Biochemist: The target is a DUF2508 domain-containing protein from Clostridia: MIFMFFSKKNASKQAYRRETNELKRQIELSKTAILSAQNQFEQVVDPTLVDCYIYELNAAQLRYQFLLRRLKKRELQEV

The starting binder is an antibody Fv: VH: QITLKESGPTLVKPTQTLTLTCTVSGFSLSDYGFHWIRQPPGKALEWLGVIFYSGLKNYNAAFMSRLTITKDNSKNQVVLTMNNMDPVDTATYYCARSGKSKLALRYWGQGTLVTVSS VL: DIQMTQSPSSLSASVGDRVTITCKASQDIIYFLAWYQQKPGKAPKLLIYDATKRHTGVPDRFSGSGYGTDFTFTISSLQPEDIATYFCQQYLLLSPTFGQGTKLEIK

Here is the predicted structure of the unmutated complex.
């Protein structure tokens, strides 16, 4: 009984930490996406592709901003 | 020699529309992002908006309801239009150039002071 | 919007002093930060971009460092002509924002 209770509590803590670490990994991938988009943007000369990369860059930056807010909210909820 | 020069009225009455023109020489408009920035006397810089190589625009949300930026590649001109001017809009207005995606402002015009008063 | 907070708002230093100004972003901006010098009655002038890189023609006494949210601008040996206001600017997003400025005076 005590062992099973202790095991369930540890599994919950591990799941929460796993979710937080996955969010941190997504943030790092989002940084890479921003840097990749900017590199592609600097290489483009075709006006239509410039438009495409401006929108892609803006979307990547908004995703990054969203993920940062989400991590901040989770960290403020931690004791 | 790369230059940007702002031109337009220096005095505007409240409710009127401000139109400022940035004339660019020494390079093509099609290669870079062009920005409008203002600075109220003794205050911080306020970014207003950008027009990119393709004609795509992005505006400061605080001003987007009354702000328009356009360009004319044949005249090498970037134009700011700002509706419904108010005395709080009194500022020096600058045009500036950045790269395509990195918006560090490498070249600035000298600025033009626009006073909004009765 | 990303808020940029500079400190100090003003400072006074002697010729030859090391001067340090900081800039804090309200969110992680990676390295997309620039520093500008503005002399009274003049347009701003780009000094540092991408947090650490000196713009062409900028003296090597000007330097920048930082990553993420905390950035530092340094003048290694203050010169009389360095009297100005200094601004940081983020450009992670396609809507750049500026710090409030730091007014630098010579004693």
């Amino acid at each position: 009984m005590i062992f099973m209770f202790f095991s369930k509590k540890n599994a919950s803590k591990q799941a929460y930490r796993r979710e937080t670490n996955e969010l941190k990994r997504q943030i790092e991938l989002s940084k890479t996406a921003i840097l990749s988009a900017q590199n592609q943007f600097e290489q483009v000369v075709d006006p239509t592709l410039v438009d495409c990369y401006i929108y892609e860059l803006n979307a990547a930056q908004l995703r990054y901003q969203f993920l940062l807010r989400r991590l901040k909210k989770r960290e403020l909820q931690e004791v | 020699q790369i230059t940007l020069k702002e031109s337009g009225p220096t005095l505007v009455k409240p409710t009127q529309t401000l139109t400022l023109t940035c004339t660019v020489s020494g390079f093509s408009l099609s290669d870079y992002g062009f920005h409008w920035i203002r600075q109220p006397p003794g205050k911080a810089l306020e970014w207003l908006g950008v027009i990119f190589y393709s004609g795509l625009k992005n505006y400061n949300a605080a001003f987007m309801s009354r702000l328009t930026i356009t360009k004319d590649n044949s005249k090498n001109q970037v134009v700011l239009t700002m509706n419904n001017m108010d005395p709080v809009d009194t500022a020096t207005y600058y045009c500036a150039r950045s790269g395509k995606s990195k918006l560090a402002l490498r070249y600035w015009g000298q600025g033009t002071l626009v006073t909004v008063s009765s | 919007d990303i808020q940029m907070t500079q400190s100090p708002s003003s400072l006074s230093a002697s010729v030859g002093d090391r001067v340090t100004i900081t800039c804090k972003a309200s969110q992680d901006i990676i390295y997309f930060l620039a520093w500008y010098q503005q002399k009274p009655g003049k347009a701003p002038k780009l000094l540092i971009y991408d947090a650490t890189k000196r713009h062409t023609g900028v003296p090597d006494r000007f330097s920048g460092s930082g990553y993420g949210t905390d950035f530092t601008f340094t003048i290694s040996s203050l010169q009389p002509e360095d009297i100005a206001t200094y601004f940081c600017q983020q450009y992670l997003l396609l809507s750049p924002t500026f710090g409030q400025g730091t007014k630098l005076e010579i004693k």

Where does it sit?

Structural biologist: Along a mostly helical surface. The heavy chain meets the target around F41, E42, P47, D51 and I54, and the light chain around K31, L35, Q61 and Y64. All structures and outcomes here are predicted, not measured. Numbering is sequential along each chain; binder residues are marked heavy or light, and unmarked ones are the target's.

Biochemist: Is binding gained or reduced with heavy S54A+N58D+S101L and light L92A?

Structural biologist: Gained, by prediction, so this variant becomes the reference. Heavy L101 trades serine's hydrogen bonds to E42 for a backbone bond to Q38, and extends its packing from F41 to Q38, I54 and L57. Heavy A54 settles against P47, T48 and D51, while its loop's backbone bonds to D51. These gains plausibly outweigh light A92's lost packing on I34 and Y64. Heavy D58 makes no lasting contact.

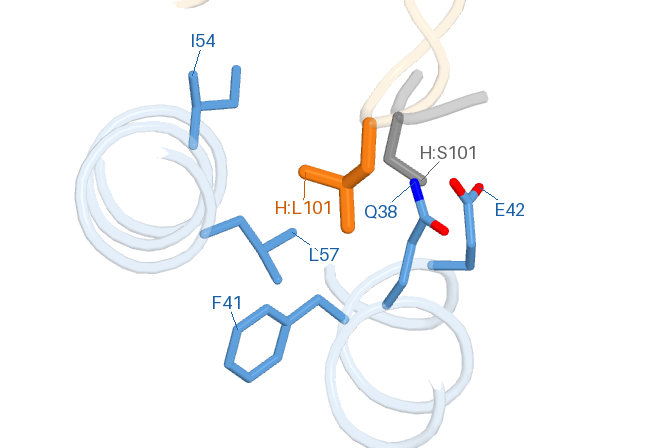
Heavy S101L with target Q38, F41, E42, I54 and L57; the old side chain is gray, the new orange and the target's residues blue. These views use one predicted model apiece and draw its polar contacts as dashes; some don't hold up in repeat predictions, and the text doesn't count them.

Biochemist: Would heavy Y53A and light A92S together give me a better binder?

Structural biologist: No, an equivalent one is predicted, and the reference stays. Heavy A53 still touches P47 and V50 and keeps the backbone bond to D51, as light S92 does to Q61. The tyrosine ring appears dispensable.

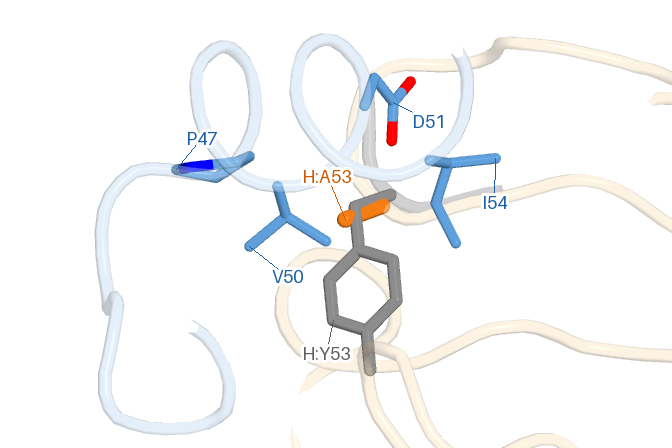
Heavy Y53A with target P47, V50, D51 and I54.

Biochemist: Is heavy F52L+L56S likely to harm binding?

Structural biologist: No, it is predicted to help, and becomes the reference. Where phenylalanine met only I54, heavy L52 also reaches D51 and Y55. Heavy S56 preserves leucine's contacts with D51 and Y55 and adds a side-chain hydrogen bond to D51. A small hydroxyl suits a carboxylate, though either substitution could carry the gain.

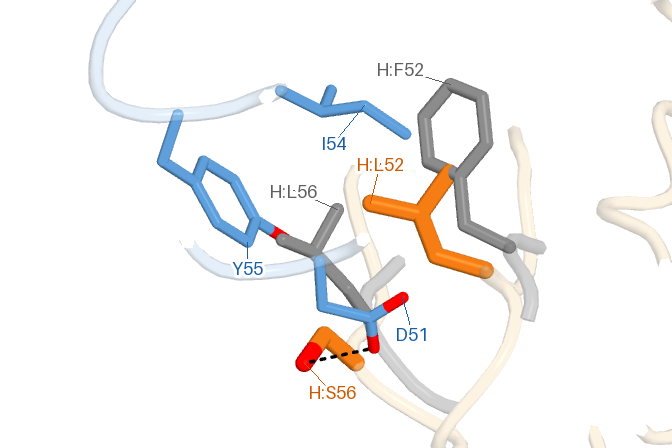
Heavy F52L+L56S with target D51, I54 and Y55.

Biochemist: Does heavy Y53R with light F32M reduce affinity?

Structural biologist: Yes, predicted affinity falls sharply. Heavy R53 gains a salt bridge to D51 but leaves I54, and heavy S56 loses its backbone bond to D51. Light M32 only grazes I34, Q38 and Q61, where the ring packed. The new charge pair apparently cannot offset the looser fit.

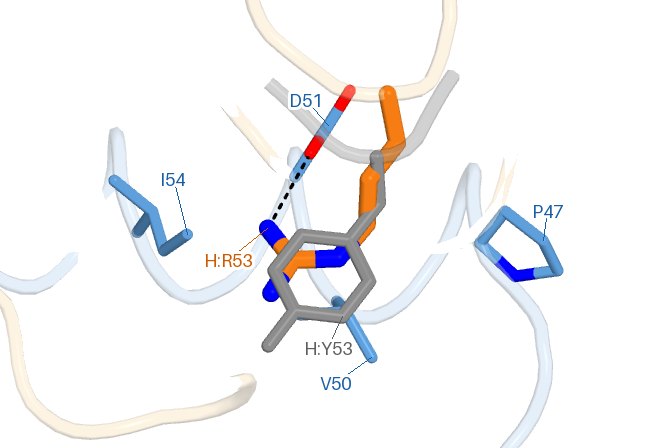
Heavy Y53R with target P47, V50, D51 and I54.

Biochemist: Does heavy Y53G+A54S undermine what the reference does well?

Structural biologist: Yes, severely in the prediction, which finds no reliable placement. The replaced residues covered P47, T48, V50 and I54. Since alanine is tolerated at heavy 53 and the starting design has serine at heavy 54, glycine may be loosening the loop, but that is inference.

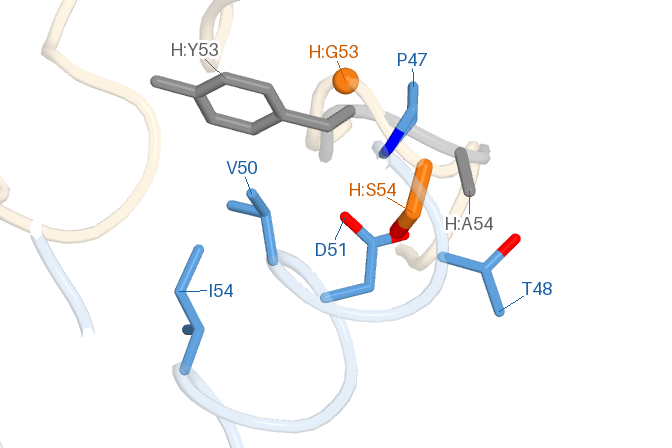
Heavy Y53G+A54S, laid onto the reference pose, with target P47, T48, V50 and D51.

Biochemist: Does heavy L52K+D58F with light F32Q+L93S represent an improvement?

Structural biologist: No, a large predicted regression, with no dependable pose. Polar groups replace the hydrophobic side chains of heavy L52 against I54 and Y55, light F32 against I34 and L35, and light L93 against L62, probably sacrificing packing on both chains. Heavy D58 only brushed Y55.

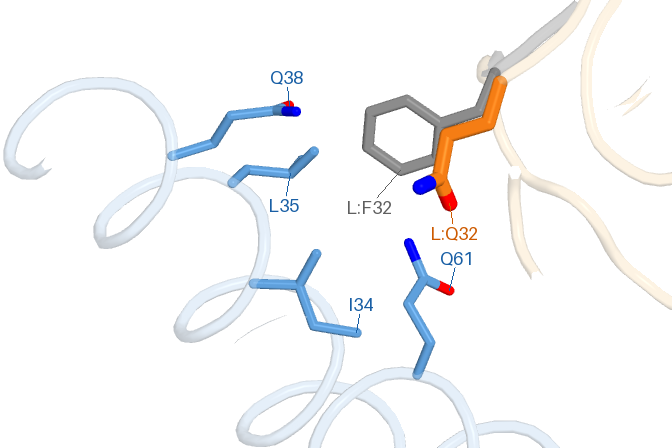
Light F32Q, laid onto the reference pose, with target I34, L35, Q38 and Q61.

Biochemist: Is binding gained or reduced with heavy Y53R+S56R?

Structural biologist: Greatly reduced, the prediction says, and the binding position is uncertain. Arginines might seem natural partners for D51, but they replace a ring resting on P47 and V50 and a hydroxyl already bonded to that aspartate. They may simply be too long.

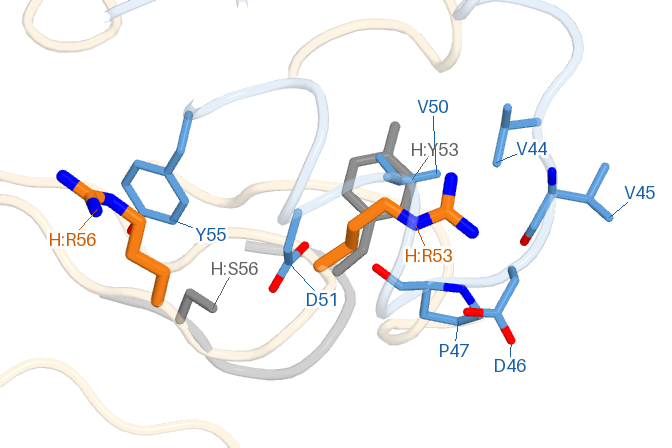
Heavy Y53R+S56R, laid onto the reference pose, with target P47, V50, D51 and Y55.

Biochemist: Would ordering heavy Y53V+K102R with light Y31I give me a better binder?

Structural biologist: Yes, a better one is expected, and it becomes the reference. Where lysine only skimmed Q38, heavy R102 packs there, hydrogen-bonds to N39 and forms a salt bridge with E42. Its broad guanidinium can span neighboring polar groups, a plausible but unisolated source of the gain. Heavy V53 retains P47, V50 and the D51 backbone bond, and light I31 retains L35.

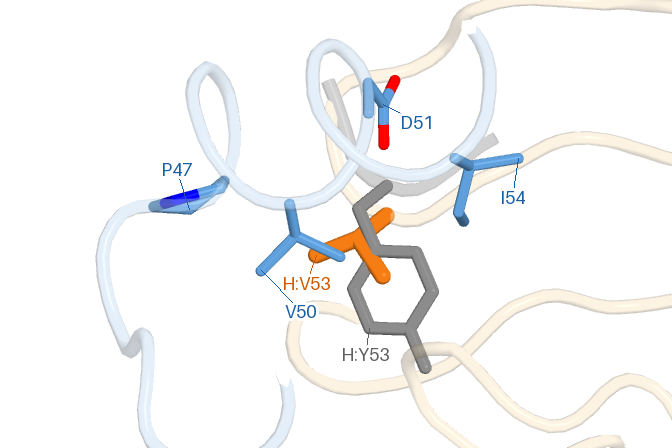
Heavy Y53V with target P47, V50, D51 and I54.

Biochemist: Is heavy L52K+L101H+R102N with light Q27Y likely to be harmful?

Structural biologist: Yes, very harmful by prediction. Heavy N102 loses arginine's hold on Q38, N39 and E42, and heavy H101 leaves I54 while bonding to the backbone of F41 and V44. Heavy K52 adds a hydrogen bond to Y55 and light Y27 reaches R69, but these additions seem poor compensation.

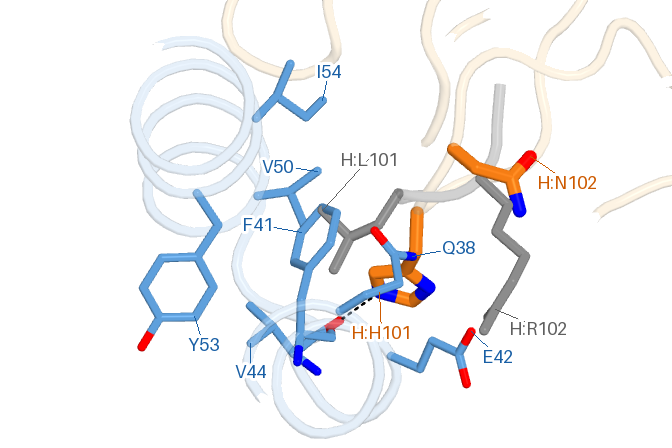
Heavy L101H+R102N with target Q38, F41, E42, V44 and I54.

Biochemist: Does heavy S56T with light I30S reduce affinity?

Structural biologist: Yes, modelled affinity drops steeply. Heavy T56 keeps serine's contacts, whereas light S30 abandons isoleucine's packing on K31, I34 and Y64 and scarcely reaches L35. Hydrogen bonds to K31, Q38 and N39 also vanish elsewhere. The vacated hydrophobic patch is the likelier cause, though the substitutions aren't separated.

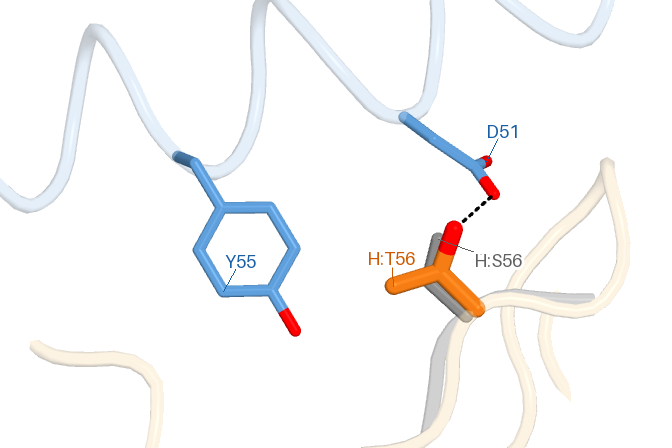
Heavy S56T with target D51 and Y55.

Biochemist: Does heavy L52I with light I30L+F32L+L94K undermine the reference's strengths?

Structural biologist: Yes, badly, with no trustworthy pose predicted. Light K94 puts a charge where leucine lay against I54, Y55 and N58. The other substitutions stay hydrophobic but reshape side chains fitted against I34 or I54, so shape may matter as well as charge.

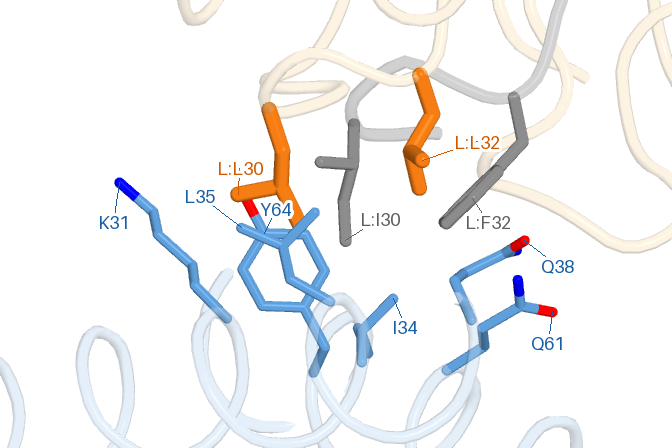
Light I30L+F32L with target K31, I34, L35, Q38 and Y64.

Biochemist: Is heavy L52W+V53G+L101D with light I31M an improvement?

Structural biologist: No, a major computed regression. Heavy D101 gives up F41 and I54 and lies at the edge of E42, a like charge that probably repels it. Heavy G53 has no side chain for P47 and V50, and heavy W52 keeps only I54. Light M31 still meets L35.

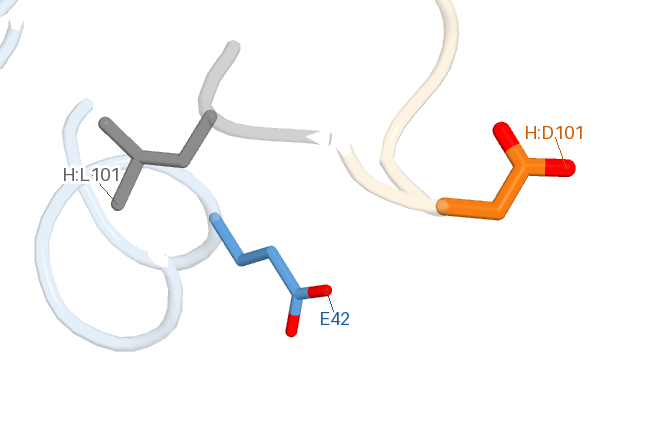
Heavy L101D with target E42, the old binder laid onto the new pose.

Biochemist: Is binding gained or reduced with heavy S30T+F34V?

Structural biologist: Neither; predicted binding is about unchanged, and the reference stays. Neither original residue holds the target steadily. Heavy T30 just brushes P47 and heavy V34 remains out of contact, which probably explains the indifference.

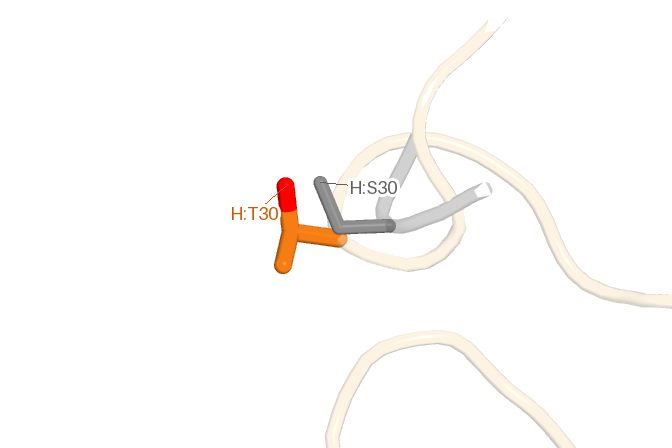
Heavy S30T, with no target residue close enough to draw.

Biochemist: Would heavy A54R+K57F with light Q27L give me a better binder?

Structural biologist: No, a much worse one is predicted. Heavy R54 shifts from P47 to T48, and nearby heavy S56 loses its hydrogen bonds to D51, suggesting that bulk displaces the loop. Heavy F57, like the lysine, hardly meets Y55, and light L27 slackens the contact with Q65.

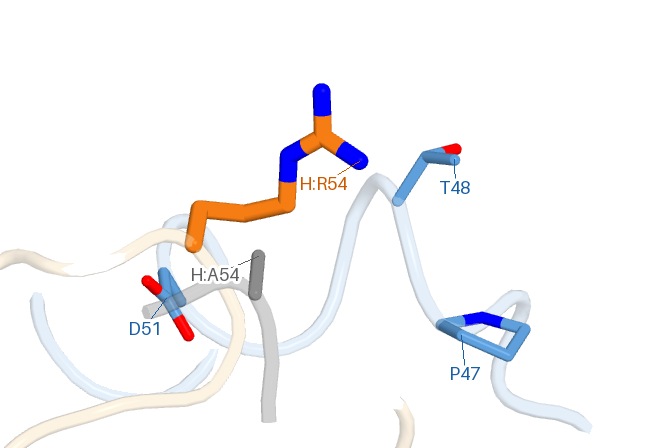
Heavy A54R with target P47, T48 and D51.

Biochemist: Is heavy L52S+A54Y+R102Q with light A92H likely to harm binding?

Structural biologist: Yes, severe harm is expected, and no convincing pose emerges. Heavy S52 offers less surface than leucine for I54 and Y55, and heavy Q102 lacks the charge that paired with E42. Rings replacing the alanines beside P47 and Q61 may also crowd the interface.

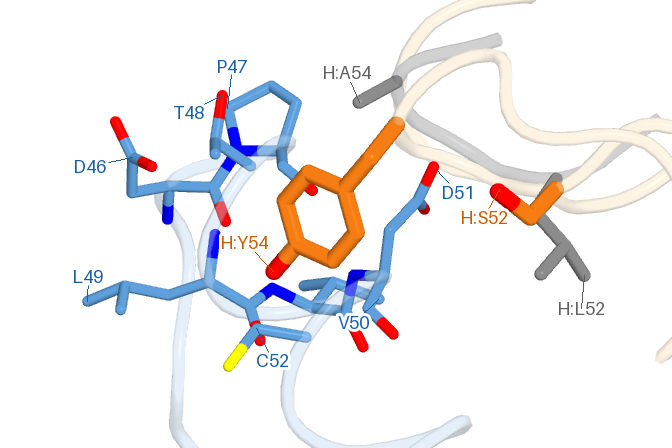
Heavy L52S+A54Y, laid onto the reference pose, with target P47, T48, V50 and D51.

Biochemist: Does heavy S56L with light D28Y+I29Q+I30Y reduce affinity?

Structural biologist: Yes, computed affinity falls a long way, and the pose changes. Heavy L56 lies on F41, having left D51 and Y55. Light Y28 rests on L68 and R69 without aspartate's hydrogen bonds to Q61, Y64 and Q65. Light Q29 packs against Q61 and Q65, while light Y30 loses L35. The larger side chains may not fit the earlier arrangement.

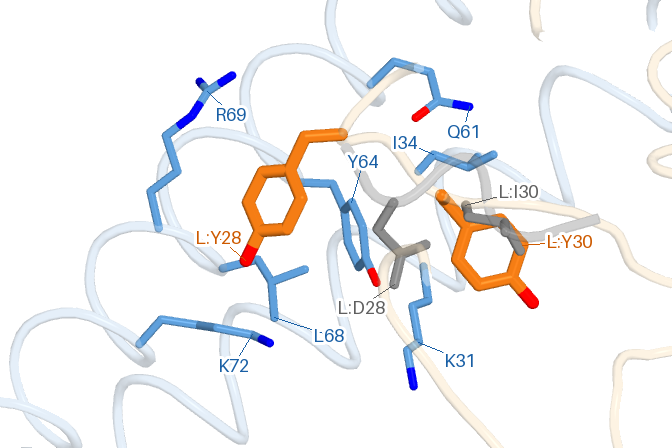
Light D28Y+I30Y with target K31, I34, Q61, Y64, L68 and R69.

Biochemist: Does heavy S56W with light Q27W+I29Q undermine the reference?

Structural biologist: Yes, greatly in the prediction, which cannot place it reliably. Heavy W56 puts a large ring where a small hydroxyl bonded to D51, plausibly crowding it. Light Q27 lay against Q65 and light I29 made only glancing contact, but their replacements could contribute too.

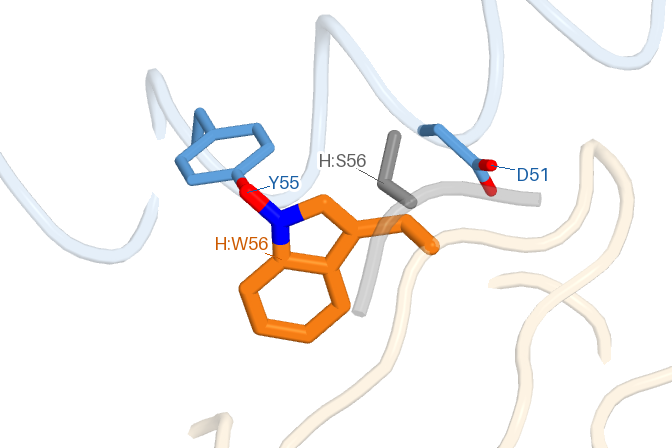
Heavy S56W with target D51 and Y55.

Biochemist: Does heavy K57F+K100L represent an improvement?

Structural biologist: No, a predicted regression. Heavy F57 gains a backbone bond to Y55, but heavy L100 cannot reproduce lysine's hydrogen bond to the V44 backbone and only skims F41, V50 and I54. Its neighbors lose bonds to Q38 and N39, so the lysine may help position that loop.

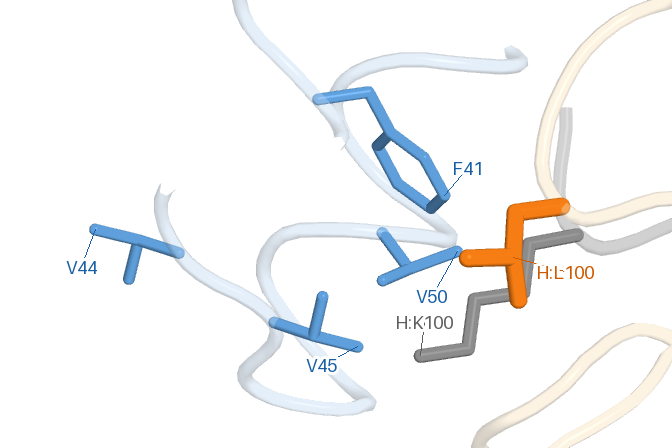
Heavy K100L with target F41, V44, V45 and V50.

Biochemist: Which design comes out best overall?

Structural biologist: The one carrying heavy F52L+Y53V+S54A+L56S+N58D+S101L+K102R and light Y31I+L92A. It is predicted to bind far better than the start, with a confidently modelled interface: VH: QITLKESGPTLVKPTQTLTLTCTVSGFSLSDYGFHWIRQPPGKALEWLGVILVAGSKDYNAAFMSRLTITKDNSKNQVVLTMNNMDPVDTATYYCARSGKLRLALRYWGQGTLVTVSS VL: DIQMTQSPSSLSASVGDRVTITCKASQDIIIFLAWYQQKPGKAPKLLIYDATKRHTGVPDRFSGSGYGTDFTFTISSLQPEDIATYFCQQYALLSPTFGQGTKLEIK

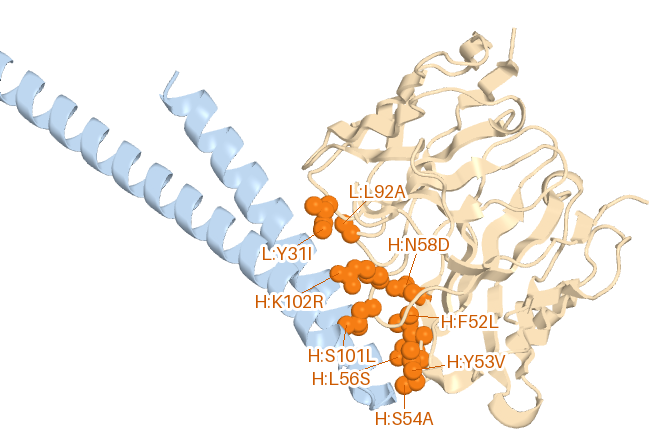
The final complex, target pale blue and binder pale orange, with side chains that differ from the start as orange spheres.

Biochemist: What does this target want from a binder?

Structural biologist: The predictions favor a compact heavy loop whose backbone hydrogen-bonds to D51, with leucine at heavy 52 against I54 and Y55, a nonpolar side chain at heavy 53 against P47 and V50, alanine at heavy 54 and serine at heavy 56. They also favor heavy K100 reaching the V44 backbone, hydrophobic heavy L101 on F41 and I54, and heavy R102 pairing with N39 and E42.

Light I30, I31 and F32 supply hydrophobic cover around I34 and L35, as light L93 does at L62 and light L94 at I54 and Y55. Light D28 adds hydrogen bonds around Y64.

Because substitutions come in groups, individual preferences remain inferences. Still, the predictions argue against glycine or arginine at heavy 53, bulk at heavy 54 or 56, and polar replacements for the hydrophobic contacts, even when they offer a new hydrogen bond.